# Reading a nanobody interface on THEM4

The surface this nanobody covers is a patchwork of helices, strands and loops, where acidic side chains sit beside hydrophobic ones. It belongs to the acyl-coenzyme A thioesterase THEM4 from Frankiaceae.

Target sequence: MTVEDPIELPWHVLADYRCFGCSPHNPHGIQLRFTHRGDGLRTVFRLGRAYESYPGVVHGGLLGVIADEIMGNLIVLRTGQIPFTTGMRMRYVLPVTVGGRYECVARVRDGDGQLIHTEAEIREEDGPLVATATASYRTVSLDAARARISLDAPEIARLRQALSATGPAAETPTRSALPEESHVRVD

Starting nanobody: QVQLVESGGGLVQAGGSLRLSCAASGSISLFSAIGWYRQAPGKQRELVAVIRPYVNPEYADSVEGRSTISSDNAKNTVYLQLSSLKPEDTAVYYCNARAIFRTKSNPQYNYWGQGTQVTVSS

Modelled complex:
Amino acid sequence: MTVEDPIELPWHVLADYRCFGCSPHNPHGIQLRFTHRGDGLRTVFRLGRAYESYPGVVHGGLLGVIADEIMGNLIVLRTGQIPFTTGMRMRYVLPVTVGGRYECVARVRDGDGQLIHTEAEIREEDGPLVATATASYRTVSLDAARARISLDAPEIARLRQALSATGPAAETPTRSALPEESHVRVD
Amino acid sequence: QVQLVESGGGLVQAGGSLRLSCAASGSISLFSAIGWYRQAPGKQRELVAVIRPYVNPEYADSVEGRSTISSDNAKNTVYLQLSSLKPEDTAVYYCNARAIFRTKSNPQYNYWGQGTQVTVSS
Repeated sequence: MTVEDPIELPWHVLADYRCFGCSPHNPHGIQLRFTHRGDGLRTVFRLGRAYESYPGVVHGGLLGVIADEIMGNLIVLRTGQIPFTTGMRMRYVLPVTVGGRYECVARVRDGDGQLIHTEAEIREEDGPLVATATASYRTVSLDAARARISLDAPEIARLRQALSATGPAAETPTRSALPEESHVRVD
Repeated sequence: QVQLVESGGGLVQAGGSLRLSCAASGSISLFSAIGWYRQAPGKQRELVAVIRPYVNPEYADSVEGRSTISSDNAKNTVYLQLSSLKPEDTAVYYCNARAIFRTKSNPQYNYWGQGTQVTVSS
């Protein structure tokens, strides 16, 4: 799997992050890496025999994992909120073959604050549509999500900073509020 | 590589209004947050207002109730309407944007404009 210059995910600040979909540190996971496609996300994947269902065919349930992962991470990146899947529908058009090369592209369809709808398409690379997904997510703040996820106080602090719209450059600096390399004109 | 250009500043009487504009060189849909900060002489830069997709705008207490941030995605522009202006609102106002997507080879996700002066006379 070769994705040059992948997008940084906020989860990467967590040393013990083991997500099955996107953690680079889960040896049993898919280890998805993302690039942008417009204001959406793209990932390319190739799954070996460890992911087989029928001989030569990738288990269809894993396409759901891939779609849920890319759509959920898109929401995290766009909103700084924690998404929980409230529903997802997969439509399977063609089987995914072991060793074949595929891409998944996701976009946000619409949203109204805390309920967001997304869609994804899975295709053979340079080829036909293989599957589609639509999903709905409810987003919550990191603080509200703490009741449901197991993170310690230092991990919460790091993730809060990674998710914050007002990150280090927007906080009160020790000297100037402008980055040293920016252009500032005094009128 | 994103450029932000502020406009709409100037001299205004106390009690008056101004509308600041921040024009982005690319699609504002590629930002997770875009907003306004200000820095008065001898003061630290402070948040004024910020807009994020799919959530309510955030305002500093000092301007809540007399400011409105909005966007026009077709023009790639974010606006800050300030009303009931006070001499204490005198500052250079800066546009700031945070990119949704950053990478190790392109790590810049925090962009600033050059600023526009707002001066409120009594």

Every structure and binding outcome here is computed, and none is measured. Residues are numbered sequentially along each chain, without an antibody numbering scheme. Each variant is made from, and compared with, the best design so far, called the parent.

## L30Q

The binder's L30, in CDR1, packs against the target's D39. Is glutamine here likely to make the binder stickier?

Result: No, it is predicted to be far less sticky, and the model cannot place it reliably. Although D39 is charged, its neighbour may need to supply nonpolar bulk, which a polar amide does poorly.

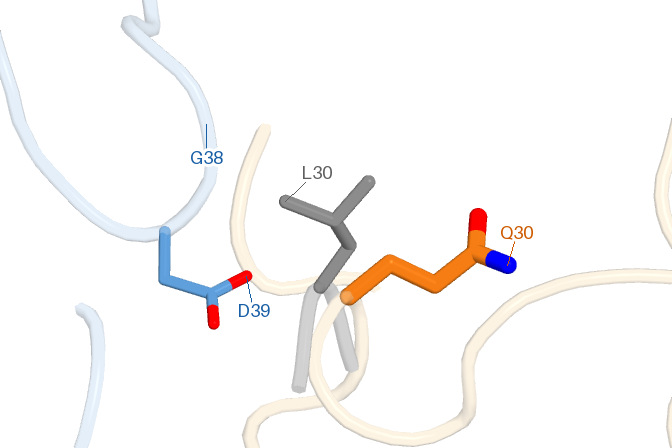
L30Q near target G38 and D39, with the old side chain in gray, the new one in orange and target residues in blue. These views use one predicted model apiece and draw its polar contacts as dashes; the text goes by what most predictions agree on, which may be fewer bonds.

## F101W

In CDR3, F101 nestles among the target's I7, H36, D39, L41 and L77. How does a tryptophan variant stack up against the parent on predicted binding?

Result: Behind it, with no trustworthy pose. Tryptophan is still aromatic, but its double ring may be too big for this largely hydrophobic pocket.

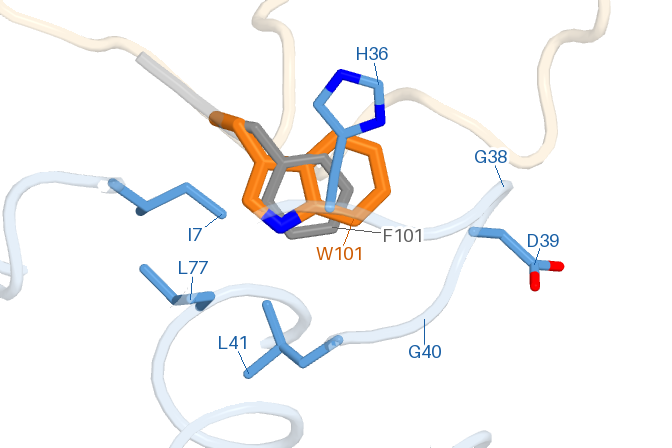
F101W amid target I7, H36, D39, L41 and L77.

## R98I

R98, also in CDR3, rests on the target's A165. Would isoleucine likely compromise the binder's hold?

Result: Yes, the predicted hold weakens. The binder shifts, and I98 only grazes target A165, G167 and A169. A short, branched side chain probably lacks arginine's reach.

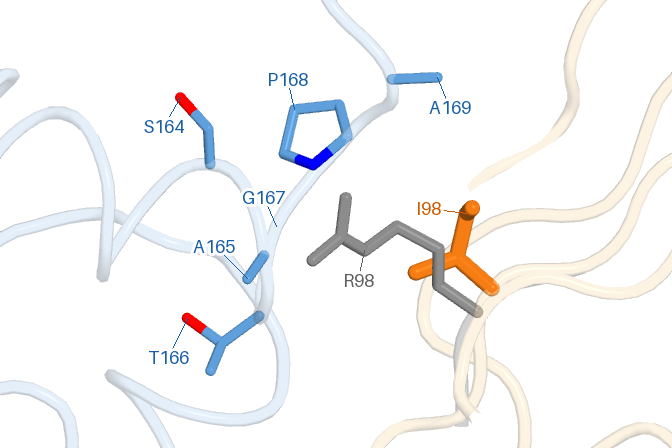
R98I beside the target stretch from S164 to A169.

## R52L and F101N

R52 in CDR2 hydrogen-bonds to the backbone of target T79 and packs on A165, while F101 occupies its pocket. Would leucine at 52 with asparagine at 101 hurt the predicted grip?

Result: Yes, binding is expected to weaken greatly, and no dependable pose emerges. The variant gives up both a hydrogen-bonding side chain and an aromatic ring, so we cannot apportion the blame.

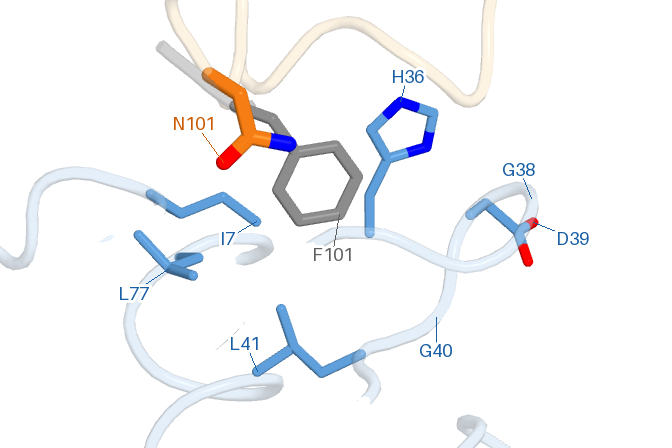
F101N, overlaid on the parent's pose, near target I7, H36, L41 and L77.

## A33Y and Y54L

A33 in CDR1 touches target A165. Y54 in CDR2 lies against target V108, G111 and I116, and its backbone hydrogen-bonds to that of G113. Are tyrosine at 33 and leucine at 54 likely to make the binder stickier?

Result: No, stickiness is likely about unchanged. In a shifted pose, Y33 packs on target G167 and P168 and bonds to the backbone of A169. L54 keeps V108, I116 and the G113 bond, but the binder's R52 and R98 leave A165. Gains and losses may cancel, and the parent stays.

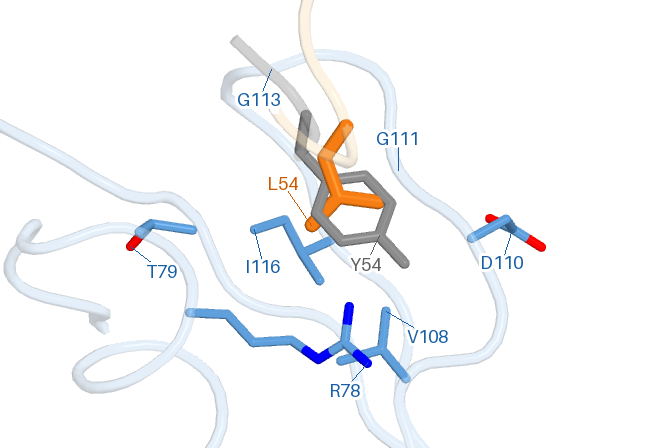
Y54L beside target V108, G111, G113 and I116.

## S29Y

S29 in CDR1 hydrogen-bonds to target D39 and, through its backbone, to R78. How does a tyrosine variant compare with the parent on predicted binding?

Result: Far behind it, and its placement is uncertain. Tyrosine carries its hydroxyl much farther from the backbone, so it plausibly overshoots D39 and crowds the site.

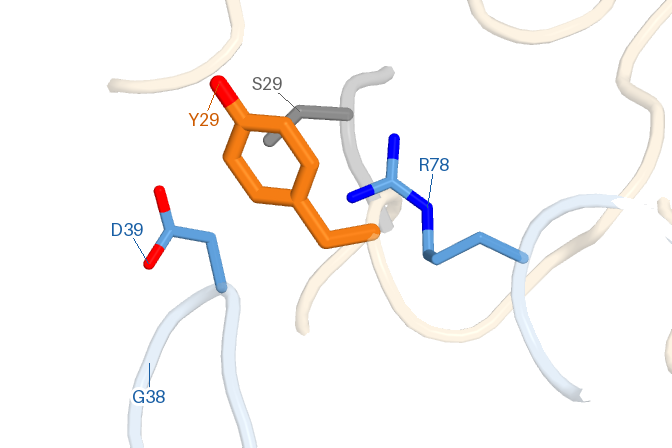
S29Y near target G38, D39 and R78.

## F101Y

We return to F101, enclosed by target I7, H36, D39, L41 and L77. Would adding a hydroxyl to its ring likely compromise the hold?

Result: Yes, severely in the prediction, which settles on no reliable pose. Burying a hydroxyl is costly without a hydrogen-bond partner, and the pocket may offer neither partner nor room.

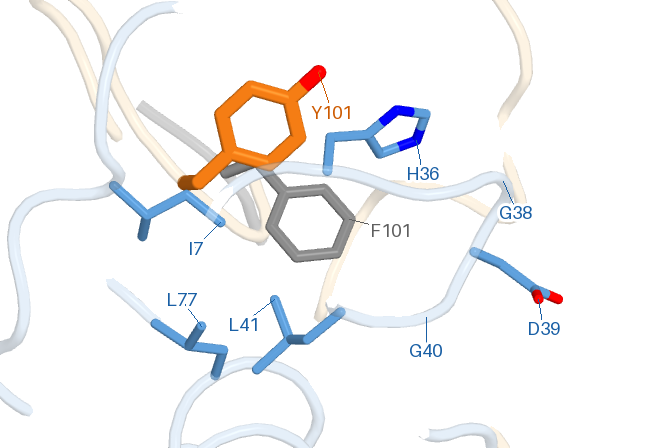
F101Y amid target I7, H36, D39, L41 and L77.

## R98V

The parent's R98 still leans on target A165. Would valine hurt the modelled grip?

Result: Yes, it is expected to weaken binding. V98 packs on target T166 as the pose moves. The binder's S32 and Y109 find new contacts, but A33 and R52 lose A165, and Y54 loses I116. As with isoleucine, a short side chain seems unable to preserve the arrangement.

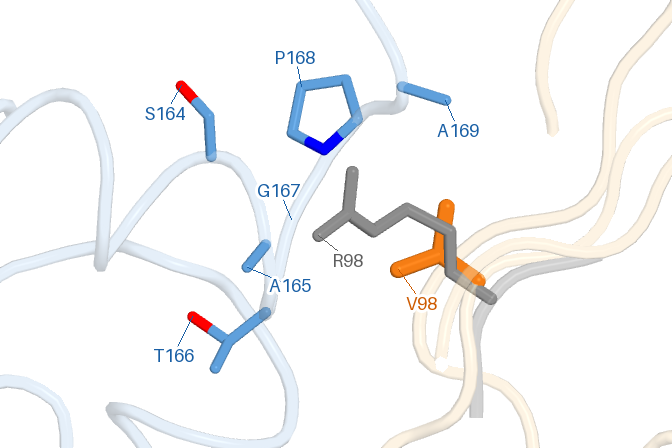
R98V alongside target A165, T166 and their neighbours.

## F101R

Target D39 is among the residues around F101, along with I7, L41 and L77. Is a positively charged arginine at 101 likely to make the binder stickier?

Result: No, likely far less sticky, with no credible docking arrangement. A nearby acid probably cannot repay the cost of putting a charge among hydrophobic side chains.

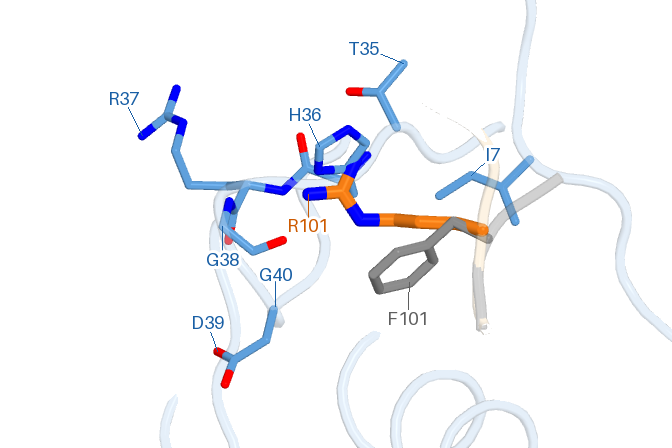
F101R, overlaid on the parent's pose, near target I7, H36 and D39.

## R98E

Glutamate reverses the charge of R98, the residue resting on target A165. How does this variant stack up on predicted binding?

Result: Far behind the parent, and the model is unsure where it sits. R98 has no salt bridge to the target to lose, so the contacts do not explain the size of the drop.

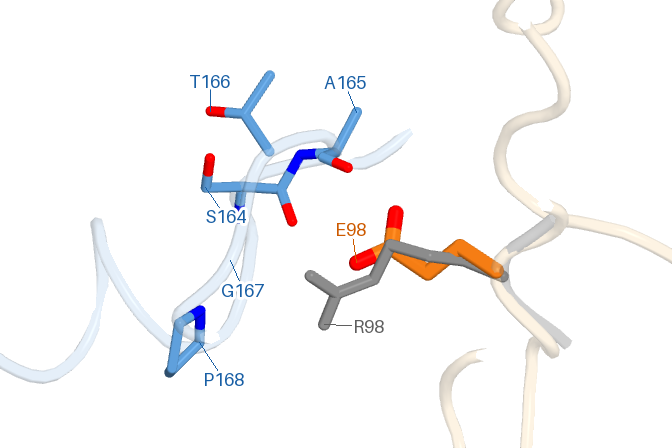
R98E, overlaid on the parent's pose, beside target S164 to P168.

## V55L

V55 in CDR2 makes no consistent contact with the target. Would leucine likely compromise the hold?

Result: Unlikely; the hold would probably tighten. L55 reaches target T79, and in the shifted pose the binder's S29 packs on D39 while framework Y37 packs on A169 and bonds to its backbone. Some contacts with target A165 and I116 disappear. The extra carbon may let this position bridge a gap. This variant becomes the parent.

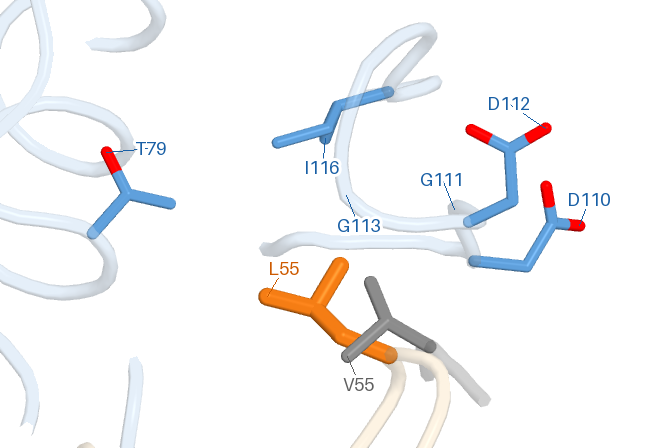
V55L, with the earlier binder overlaid on the variant's pose, near target T79, G111 and I116.

## R98L

In the new parent, R98 hydrogen-bonds to the backbone of target S164 and packs on A169. Would leucine hurt the predicted grip?

Result: Yes, binding is expected to weaken sharply. L98 merely brushes target G167 and P168, and as the pose shifts, framework Y37 and R45 lose their packing on A169 and T172. Leucine has neither arginine's length nor its hydrogen-bond donors, and both may matter.

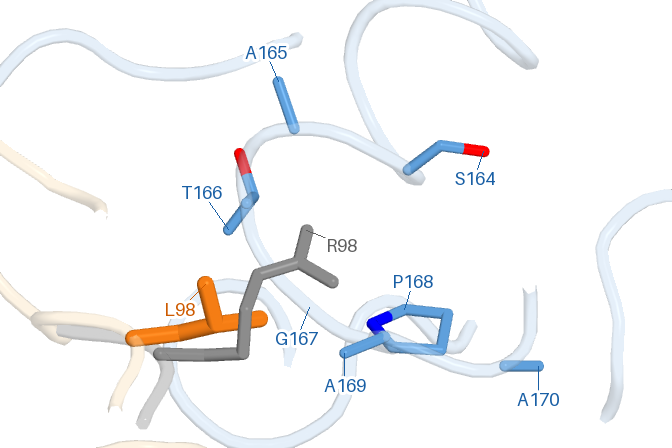
R98L beside the target stretch from S164 to A170.

## Q108R and N110I

In CDR3, Q108 only skims target D187, and N110 has no steady partner. Are arginine at 108 and isoleucine at 110 likely to make the binder stickier?

Result: Yes, likely stickier. Yet R108 just grazes target H183, and I110 just grazes L178. The pose changes, with the binder's S32 engaging G167 and P168 and R102 packing on E8, while Y37 and R45 lose contacts. The benefit may be indirect, and neither substitution can be credited alone. Both are carried forward.

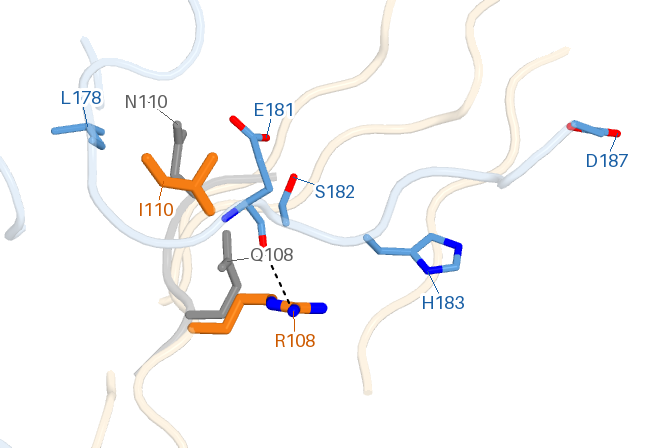
Q108R and N110I near target L178, H183 and D187.

## R98N and T103E

R98 now bonds to the backbones of target S164 and G167 and packs on A165, P168 and A169. T103 in CDR3 bonds to target D5 and lies along D5, P6 and I7. How does a variant with asparagine at 98 and glutamate at 103 compare on predicted binding?

Result: Far behind the parent, without a convincing pose. Asparagine may be too short and glutamate may repel D5, but the two effects cannot be separated.

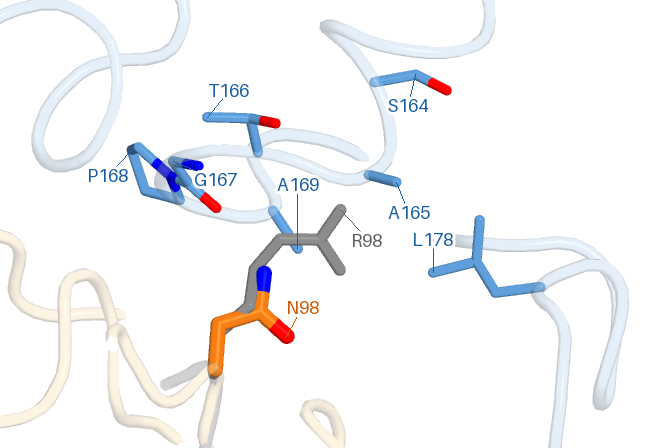
R98N, overlaid on the parent's pose, beside target S164 to A169.

## F101Q

Around F101, the pocket now includes target G40 and L74 as well as I7, H36, D39, L41 and L77. Would glutamine likely compromise the hold?

Result: Yes, the predicted loss is large, and the binder's position is in doubt. A flexible, polar amide presumably cannot fill the space as a flat, nonpolar ring does.

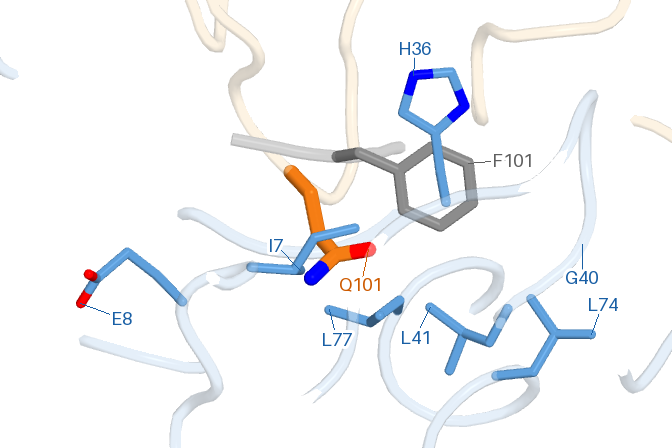
F101Q, overlaid on the parent's pose, amid target I7, H36, L41, L74 and L77.

## I100L

I100 in CDR3 packs on target L77 and R78. Would its isomer leucine hurt the modelled grip?

Result: No, it is predicted to improve it. L100 keeps both neighbours and adds D39. In the adjusted pose, the binder's S29 and Y54 hydrogen-bond to D39 and the F31 backbone bonds to R78, though S32 leaves G167 and P168. Moving the branch outward may give a better fit. The substitution is kept.

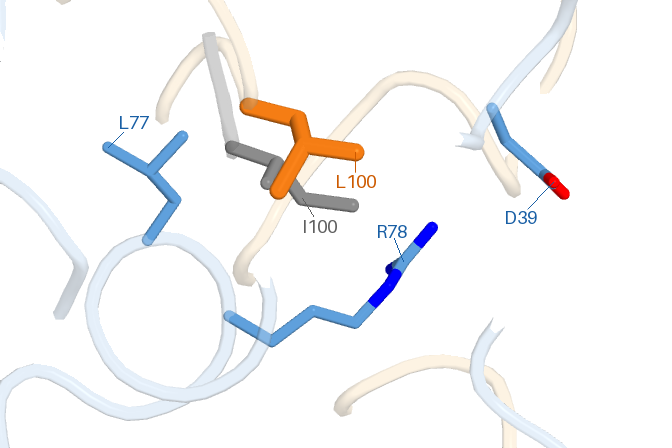
I100L beside target D39, L77 and R78.

## What this target wants

The best design carries V55L, I100L, Q108R and N110I. It is predicted to bind far better than the start, with a confidently modelled interface.

Final nanobody: QVQLVESGGGLVQAGGSLRLSCAASGSISLFSAIGWYRQAPGKQRELVAVIRPYLNPEYADSVEGRSTISSDNAKNTVYLQLSSLKPEDTAVYYCNARALFRTKSNPRYIYWGQGTQVTVSS

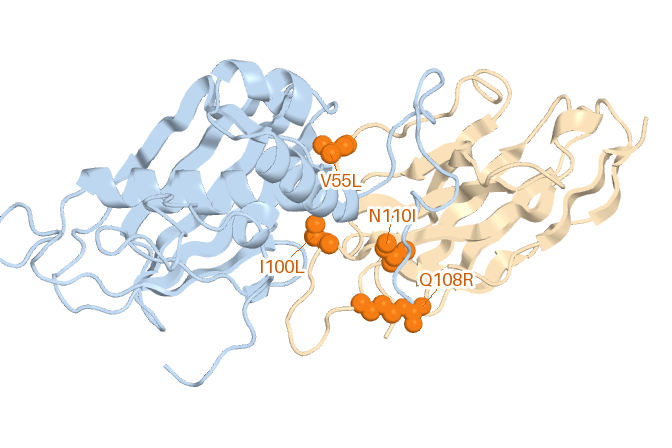
The final complex, with the target in pale blue, the binder in pale orange and the side chains that differ from the start as orange spheres.

The predictions favor phenylalanine at binder position 101, in the pocket lined by target I7, L41, L74 and L77. Larger, polar and charged replacements all fare worse. They also favor arginine at 98, long enough to hydrogen-bond to the target backbone at S164, over aliphatic or acidic alternatives.

Around target D39 and R78, the preferred set is a small hydrogen-bonding serine at 29 with leucines at 30 and 100; avoid tyrosine at 29 and glutamine at 30. Leucine is also favored at 55, where it ends up against target G111 and I116.

Binder R52, Y54 and the segment from R102 to S105, which lies along target D5 to E8, add hydrogen bonds, though none is tested alone. R108 and I110 are favored only as a pair, and neither makes a steady contact in the final model.